# Refining a helical minibinder against an Alloprevotella outer membrane protein

The starting design is a 75-residue minibinder that lays its first and third helices against a helical surface of an outer membrane protein from Alloprevotella.

Target sequence: MKRTILIVLLTLLYVGTSRAQSGIRYGYIHYNALLRELPEYAEAEAQYKALRKKYAAETEYNEMSFKRLFAEYLQGQKEFTQNILLKRQRDLQEEMEKSLAFRQAADSLLAKAQTDLRAPAYRRLNSVLQAVGNERGYELIINLDERNFPFFNPRYAEDATPYVRERLKH

Starting design: MSDEEIEQQLMQLFLPVYKKLSAGGISEKKERLFRDFIIRIRKTVFDSDDISDEELREKAEEFADEAMEYIRENL

This is the structural model for those sequences.
Amino acid sequence: MKRTILIVLLTLLYVGTSRAQSGIRYGYIHYNALLRELPEYAEAEAQYKALRKKYAAETEYNEMSFKRLFAEYLQGQKEFTQNILLKRQRDLQEEMEKSLAFRQAADSLLAKAQTDLRAPAYRRLNSVLQAVGNERGYELIINLDERNFPFFNPRYAEDATPYVRERLKH
Amino acid sequence: MSDEEIEQQLMQLFLPVYKKLSAGGISEKKERLFRDFIIRIRKTVFDSDDISDEELREKAEEFADEAMEYIRENL
Repeated sequence: MKRTILIVLLTLLYVGTSRAQSGIRYGYIHYNALLRELPEYAEAEAQYKALRKKYAAETEYNEMSFKRLFAEYLQGQKEFTQNILLKRQRDLQEEMEKSLAFRQAADSLLAKAQTDLRAPAYRRLNSVLQAVGNERGYELIINLDERNFPFFNPRYAEDATPYVRERLKH
Repeated sequence: MSDEEIEQQLMQLFLPVYKKLSAGGISEKKERLFRDFIIRIRKTVFDSDDISDEELREKAEEFADEAMEYIRENL
């Protein structure tokens, strides 16, 4: 009785591995869905949002400064001497140039920061995908978010999502 | 000052914005919108005899917002 139960259990394990070896060649996933499940991705998005908010506040400060200077320039048109108007015009041009430069620098820094902040989540998911692919004997893991694979035979493919999620627990 | 001289003064003021808008070649449509913006400032500030200081400040802030929007849309 105990030997019969052991043989049945080993047969079930063998059948599972034989099915993977004899039929399934590909895993498929939705990469972005899995990525968004990672705590590293949530932390990256929170830090990016906080950074973007800080740059937006500085942009707002610059715009408020420009609005004030521009209103003063227009209100002073009848009162200022020509030399003062030329000085004020130059001050406004400098303010505009500084604001434009800050916006461009902020956009560049935010793009790089988003990439750098997300990198740990990408590295972890890619490492897990590699491990799952090796464990399951996949030849490829297909990302269904992309149109690079308009056809694959479903007889040789399985949803790898459960295996990826299980490994992400660690 | 003539209307044209006033508009030229305002064009000089916004030269940094115009340079950014024209960096890759400005379309006729975008250039017309920028000129219309300059004309509206002239009409509001230089042609109006009835505008209060408070209304002028409000209009100036609206014009400043519009200038920033041109920058956002074209950069």

On binder helix 1, Leu13 and Phe14 meet target Phe70, while Gln9 hydrogen-bonds to target Tyr73 and Gln77. On helix 3, Asp65 and Arg72 form salt bridges with target Lys67 and Glu63, respectively. All structures and outcomes here are computed predictions, not experimental measurements.

## Round 1: E28P and R72Y

Together, E28P and R72Y come out ahead in the prediction and become the running best. Binder Arg72 pairs with target Glu63 but lies near the like-charged Arg103. Tyr72 instead rests against target Leu100, Arg103 and Gln104 and hydrogen-bonds to Asp107. Relief of repulsion may help, although E28P, in helix 2 and without steady target contact, could also contribute.

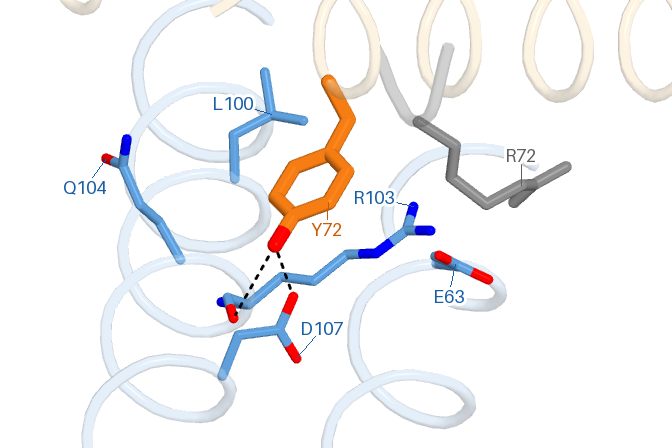
R72Y near target Glu63, Leu100, Arg103, Gln104 and Asp107, with the old side chain gray, the new one orange and target residues blue. The close-ups each come from a single predicted structure, whose polar contacts are dashed; only those that persist from model to model count as bonds in the text.

## Round 2: M68F and Y72R

M68F with Y72R is predicted to be tolerated, leaving the running best unchanged. On helix 3, Met68 touches target Phe66, Met96 and Leu100, and the larger phenylalanine also reaches Glu63 and Ser99. Binder Arg72 loses the hydrogen bond and again faces target Arg103. A gain and a loss may be cancelling.

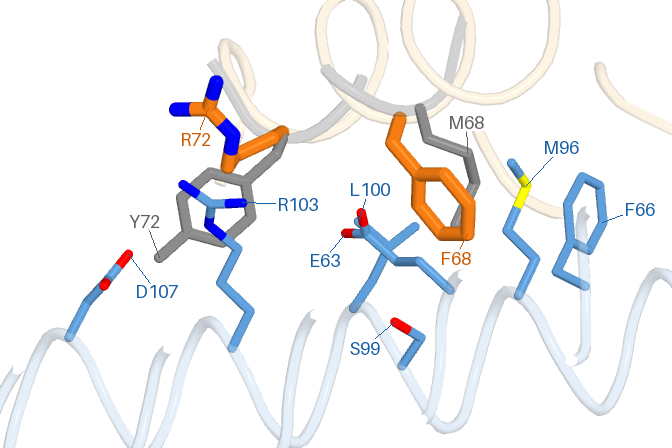
M68F and Y72R with target Phe66, Met96, Leu100, Arg103 and Asp107.

## Round 3: L13M and P16A

The calculation is indifferent to L13M and P16A, and neither is kept. Binder Leu13 contacts target Phe70, Gln89, Leu92, Gln93 and Met96, whereas methionine retains only Leu92 and Gln93. Binder position 16 merely grazes the target either way. New contacts elsewhere on helix 1 may compensate.

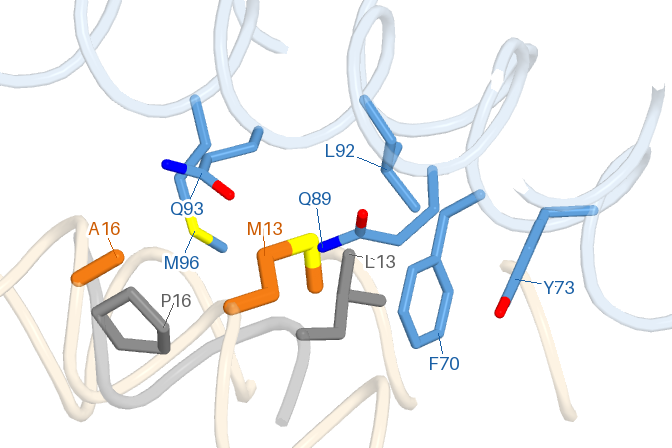
L13M and P16A with target Phe70, Gln89, Leu92, Gln93 and Met96.

## Round 4: L56F and D65E

L56F and D65E, both on helix 3, are predicted to be advantageous and join the running best. Binder Leu56 touches target Gln75, while phenylalanine also covers the hydrophobic Leu74. Binder Glu65 preserves the salt bridge to target Lys67 using a longer side chain. Either extra nonpolar burial or a better-spaced charge pair could explain the gain.

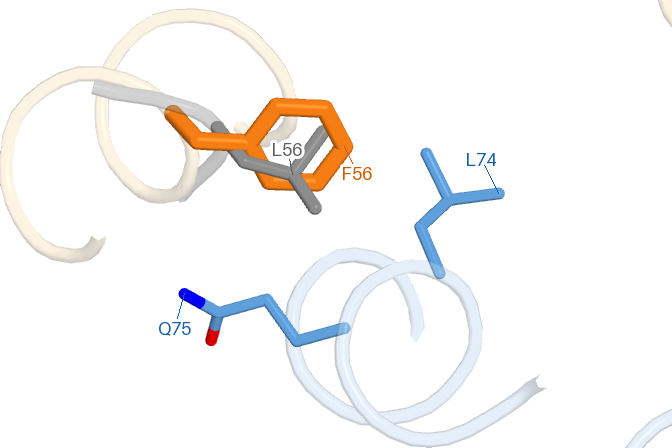
L56F beside target Leu74 and Gln75.

## Round 5: I26V and M68L

With I26V and M68L the prediction stays level, so the running best stands. Binder position 26, in a loop, has no lasting target contact before or after. Leu68 keeps methionine's partners, target Phe66, Met96 and Leu100, and adds Glu63, consistent with an exchange between similarly sized hydrophobic residues.

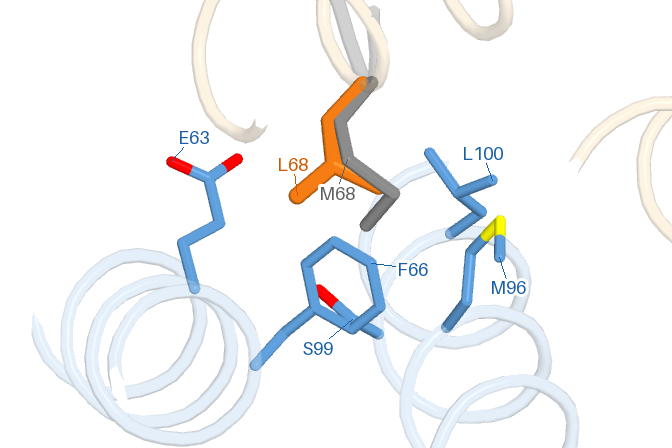
M68L among target Glu63, Phe66, Met96, Ser99 and Leu100.

## Round 6: I6E and F63L

I6E with F63L is strongly disfavored by the calculation and is dropped. Position 6, on helix 1, makes no stable target contact in either form. On helix 3, Phe63 lies against target Phe70, but leucine meets Leu74 instead. The binder shifts, its Gln9 loses its hydrogen bonds, and its Leu10 leaves target Phe70. The aromatic pairing may help seat the binder.

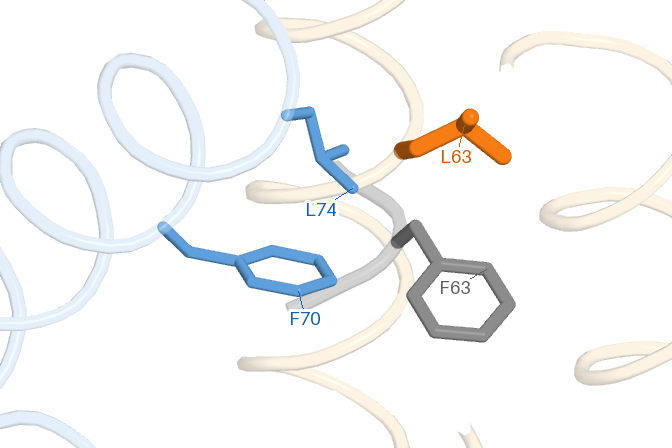
F63L beside target Phe70 and Leu74.

## Round 7: I6E and M68L

Pairing I6E with M68L makes little predicted difference, and neither is adopted. Binder Glu6 still has no steady partner, and Leu68 keeps methionine's hydrophobic contacts. Tolerance of I6E here points to F63L as the likelier cause of the previous loss.

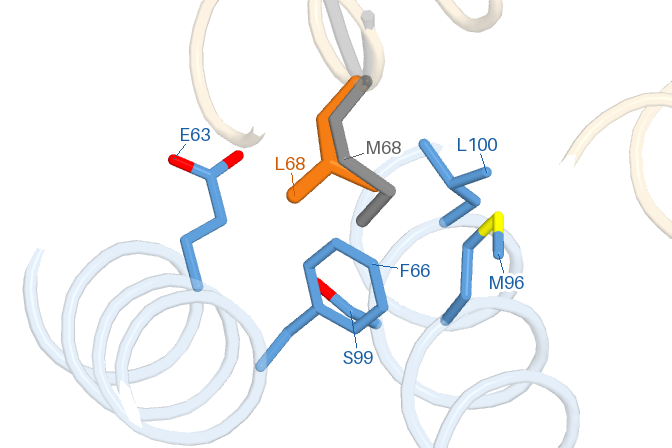
M68L with target Phe66, Met96 and Leu100.

## Round 8: R42M and M68L

R42M and M68L come out about even in the prediction and are not carried forward. Position 42, on helix 2, lacks a persistent target contact with either residue. The binder sits differently, however, and Leu68 holds none of methionine's contacts. The contacts do not explain the unchanged outcome.

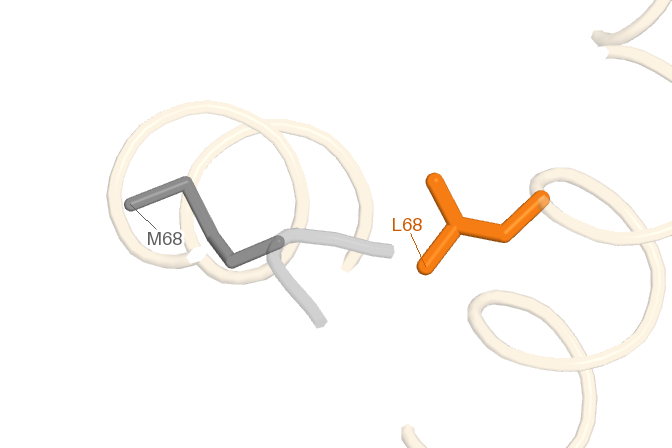
M68L with the old binder laid onto the new pose, and no target residue close enough to draw.

## Round 9: R57Q and M68T

The replacements R57Q and M68T are predicted to be severely damaging and are discarded. On helix 3, position 57 trades target Ala71 for Gln75, where it forms a backbone hydrogen bond. Binder Thr68 touches target Glu63 and Phe66 but misses Met96 and Leu100, and the binder shifts. Short, polar threonine may suit this hydrophobic patch poorly, though round 8 loses those contacts without penalty and R57Q may share responsibility.

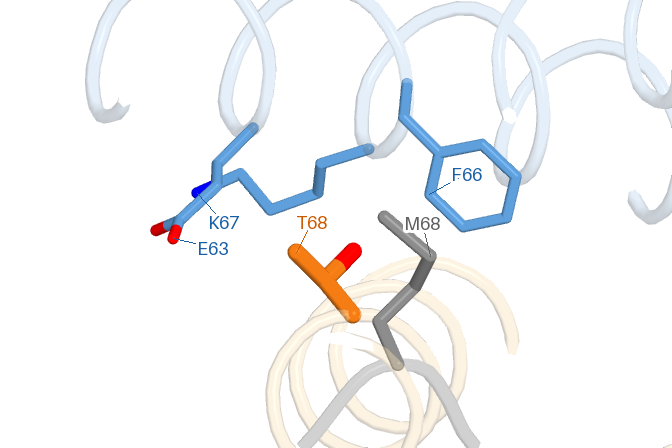
M68T near target Glu63, Phe66 and Lys67, with the old binder laid onto the new pose.

## Round 10: Q8E and M68L

Q8E with M68L is predicted to be neutral, so the running best remains. Neither residue at position 8 of helix 1 steadily engages the target. Binder Leu68 again covers methionine's patch, and binder Arg57 parts from target Ala71 at no evident cost.

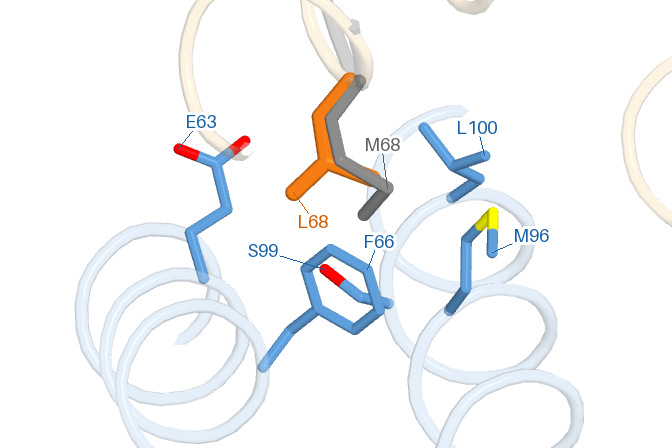
M68L beside target Glu63, Phe66, Met96 and Leu100.

## Round 11: S48D and M68L

The calculation neither favors nor disfavors S48D with M68L, and the pair is set aside. Binder position 48, in a loop, has no regular target partner as serine or aspartate. Leu68 once more stands in for methionine against target Phe66, Met96 and Leu100.

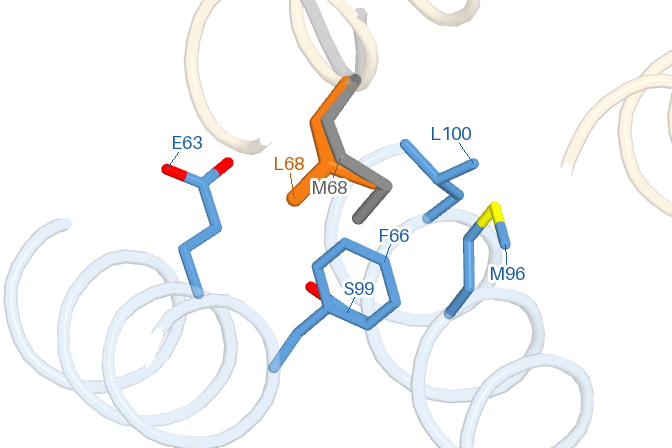
M68L facing target Phe66, Met96, Ser99 and Leu100.

## Round 12: V17I and Y72E

V17I and Y72E come out far behind in the prediction and are rejected. In the running best, Val17 of helix 1 meets target Gln93, Met96 and Glu97, and binder Tyr72 hydrogen-bonds to target Asp107. The variant cannot be placed reliably, so its contacts are unknown. Glutamate might repel target Asp107, or the bulkier isoleucine might crowd the interface.

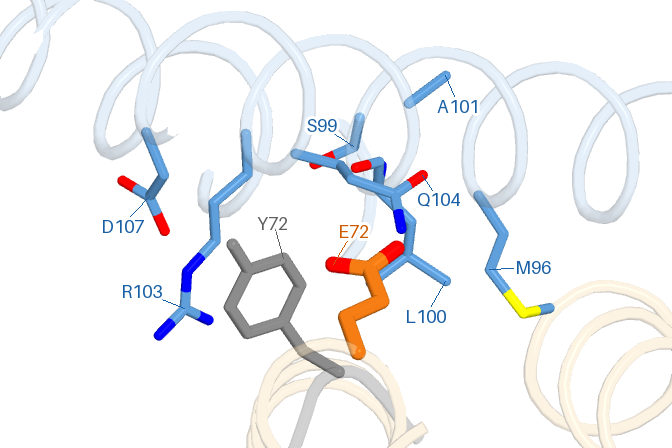
Y72E near target Leu100, Arg103, Gln104 and Asp107, with the variant laid onto the earlier design's pose.

## Round 13: L10A and L13I

L10A and L13I, on helix 1, are predicted to be tolerated but are not retained. Binder Ala10 only brushes target Phe70, which leucine contacts more fully. Ile13 gives up target Gln93 and gains Phe66 and Tyr73. These aromatic contacts may offset the smaller side chain at position 10.

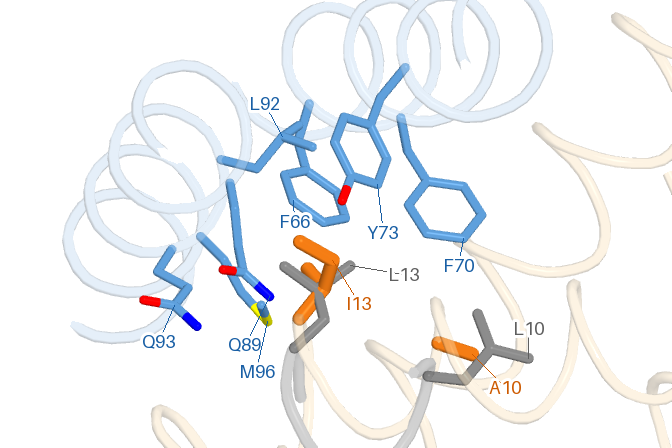
L10A and L13I with target Phe66, Phe70, Tyr73, Leu92 and Gln93.

## Round 14: K20G and D53P

Little changes in the prediction with K20G and D53P, and the running best holds. Gly20, on helix 1, forfeits lysine's salt bridge to target Glu97, suggesting that the bridge is dispensable. Pro53, on helix 3, keeps aspartate's backbone hydrogen bond to target Gln75.

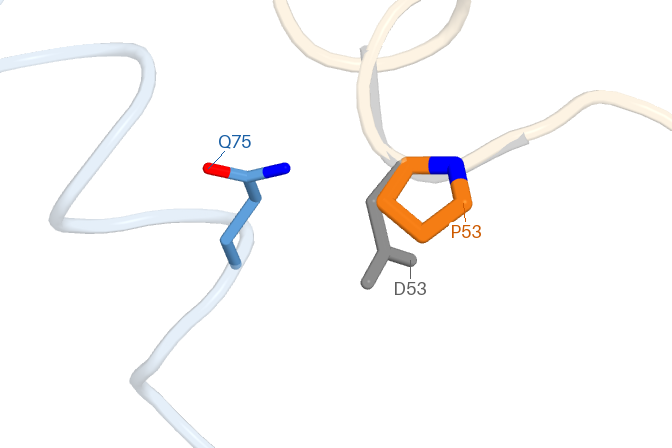
D53P beside target Gln75.

## Round 15: K20H and F63L

The calculation heavily disfavors K20H with F63L, so both are dropped. Binder His20 leaves target Glu97 for Leu100, and binder Leu63 again trades target Phe70 for Leu74 as the binder shifts. Because round 14 tolerates losing the salt bridge, and round 6 also fares badly with F63L, removal of the ring is the likelier cause.

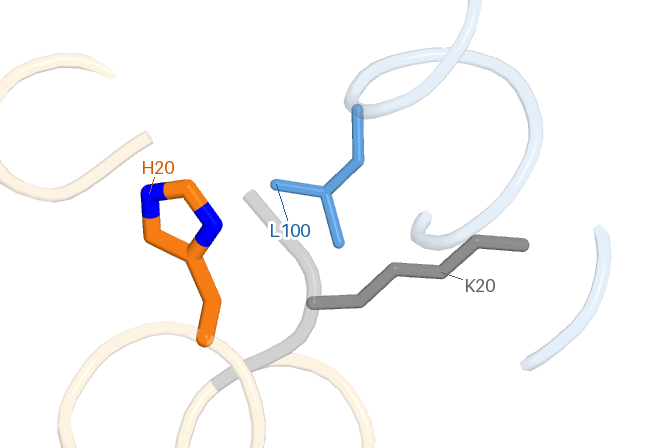
K20H near target Leu100, with the old binder laid onto the new pose.

## Round 16: L10F and D53H

L10F and D53H finish roughly level in the prediction and are not kept. Binder Phe10 retains leucine's contact with target Phe70 and extends to Leu74, without evident benefit. Binder His53 maintains the bond to target Gln75, as expected of a backbone interaction.

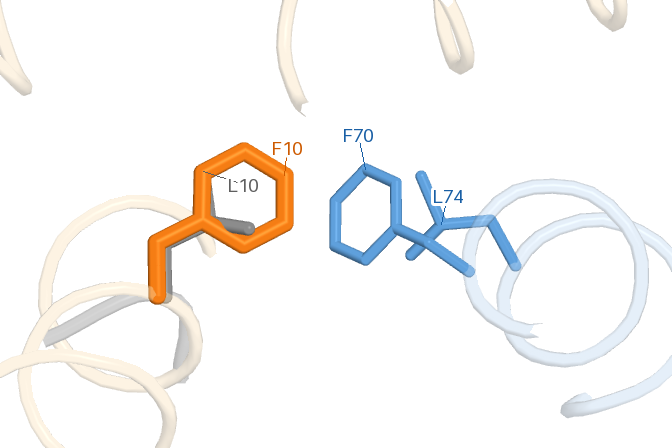
L10F beside target Phe70 and Leu74.

## The resulting design

The overall best carries E28P, L56F, D65E and R72Y, and comes out far ahead of the start in the prediction, with a confidently modelled interface.

Final design: MSDEEIEQQLMQLFLPVYKKLSAGGISPKKERLFRDFIIRIRKTVFDSDDISDEEFREKAEEFAEEAMEYIYENL

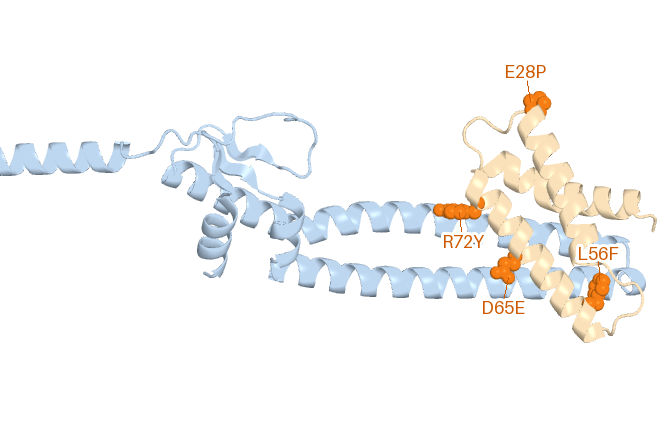
The final complex, with the target pale blue, the binder pale orange and side chains that differ from the start as orange spheres.

## What this target wants from a binder

The predictions favor nonpolar coverage of target Phe66, Phe70, Met96 and Leu100. Binder helix 1 supplies Leu10, Leu13, Phe14, Val17 and Leu21, with some freedom of shape at positions 10 and 13. Helix 3 appears to need an aromatic ring at 63 and accepts methionine, leucine or phenylalanine at 68.

Around this core, the favored design sets Phe56 against target Leu74, Glu65 against target Lys67, and Tyr72 beside target Arg103 and Asp107, although none of these replacements is tested alone. Binder position 53 bonds through its backbone and accepts varied side chains.

The calculations argue against leucine at binder position 63 and, with less certainty about the responsible edit, against R57Q with M68T and V17I with Y72E.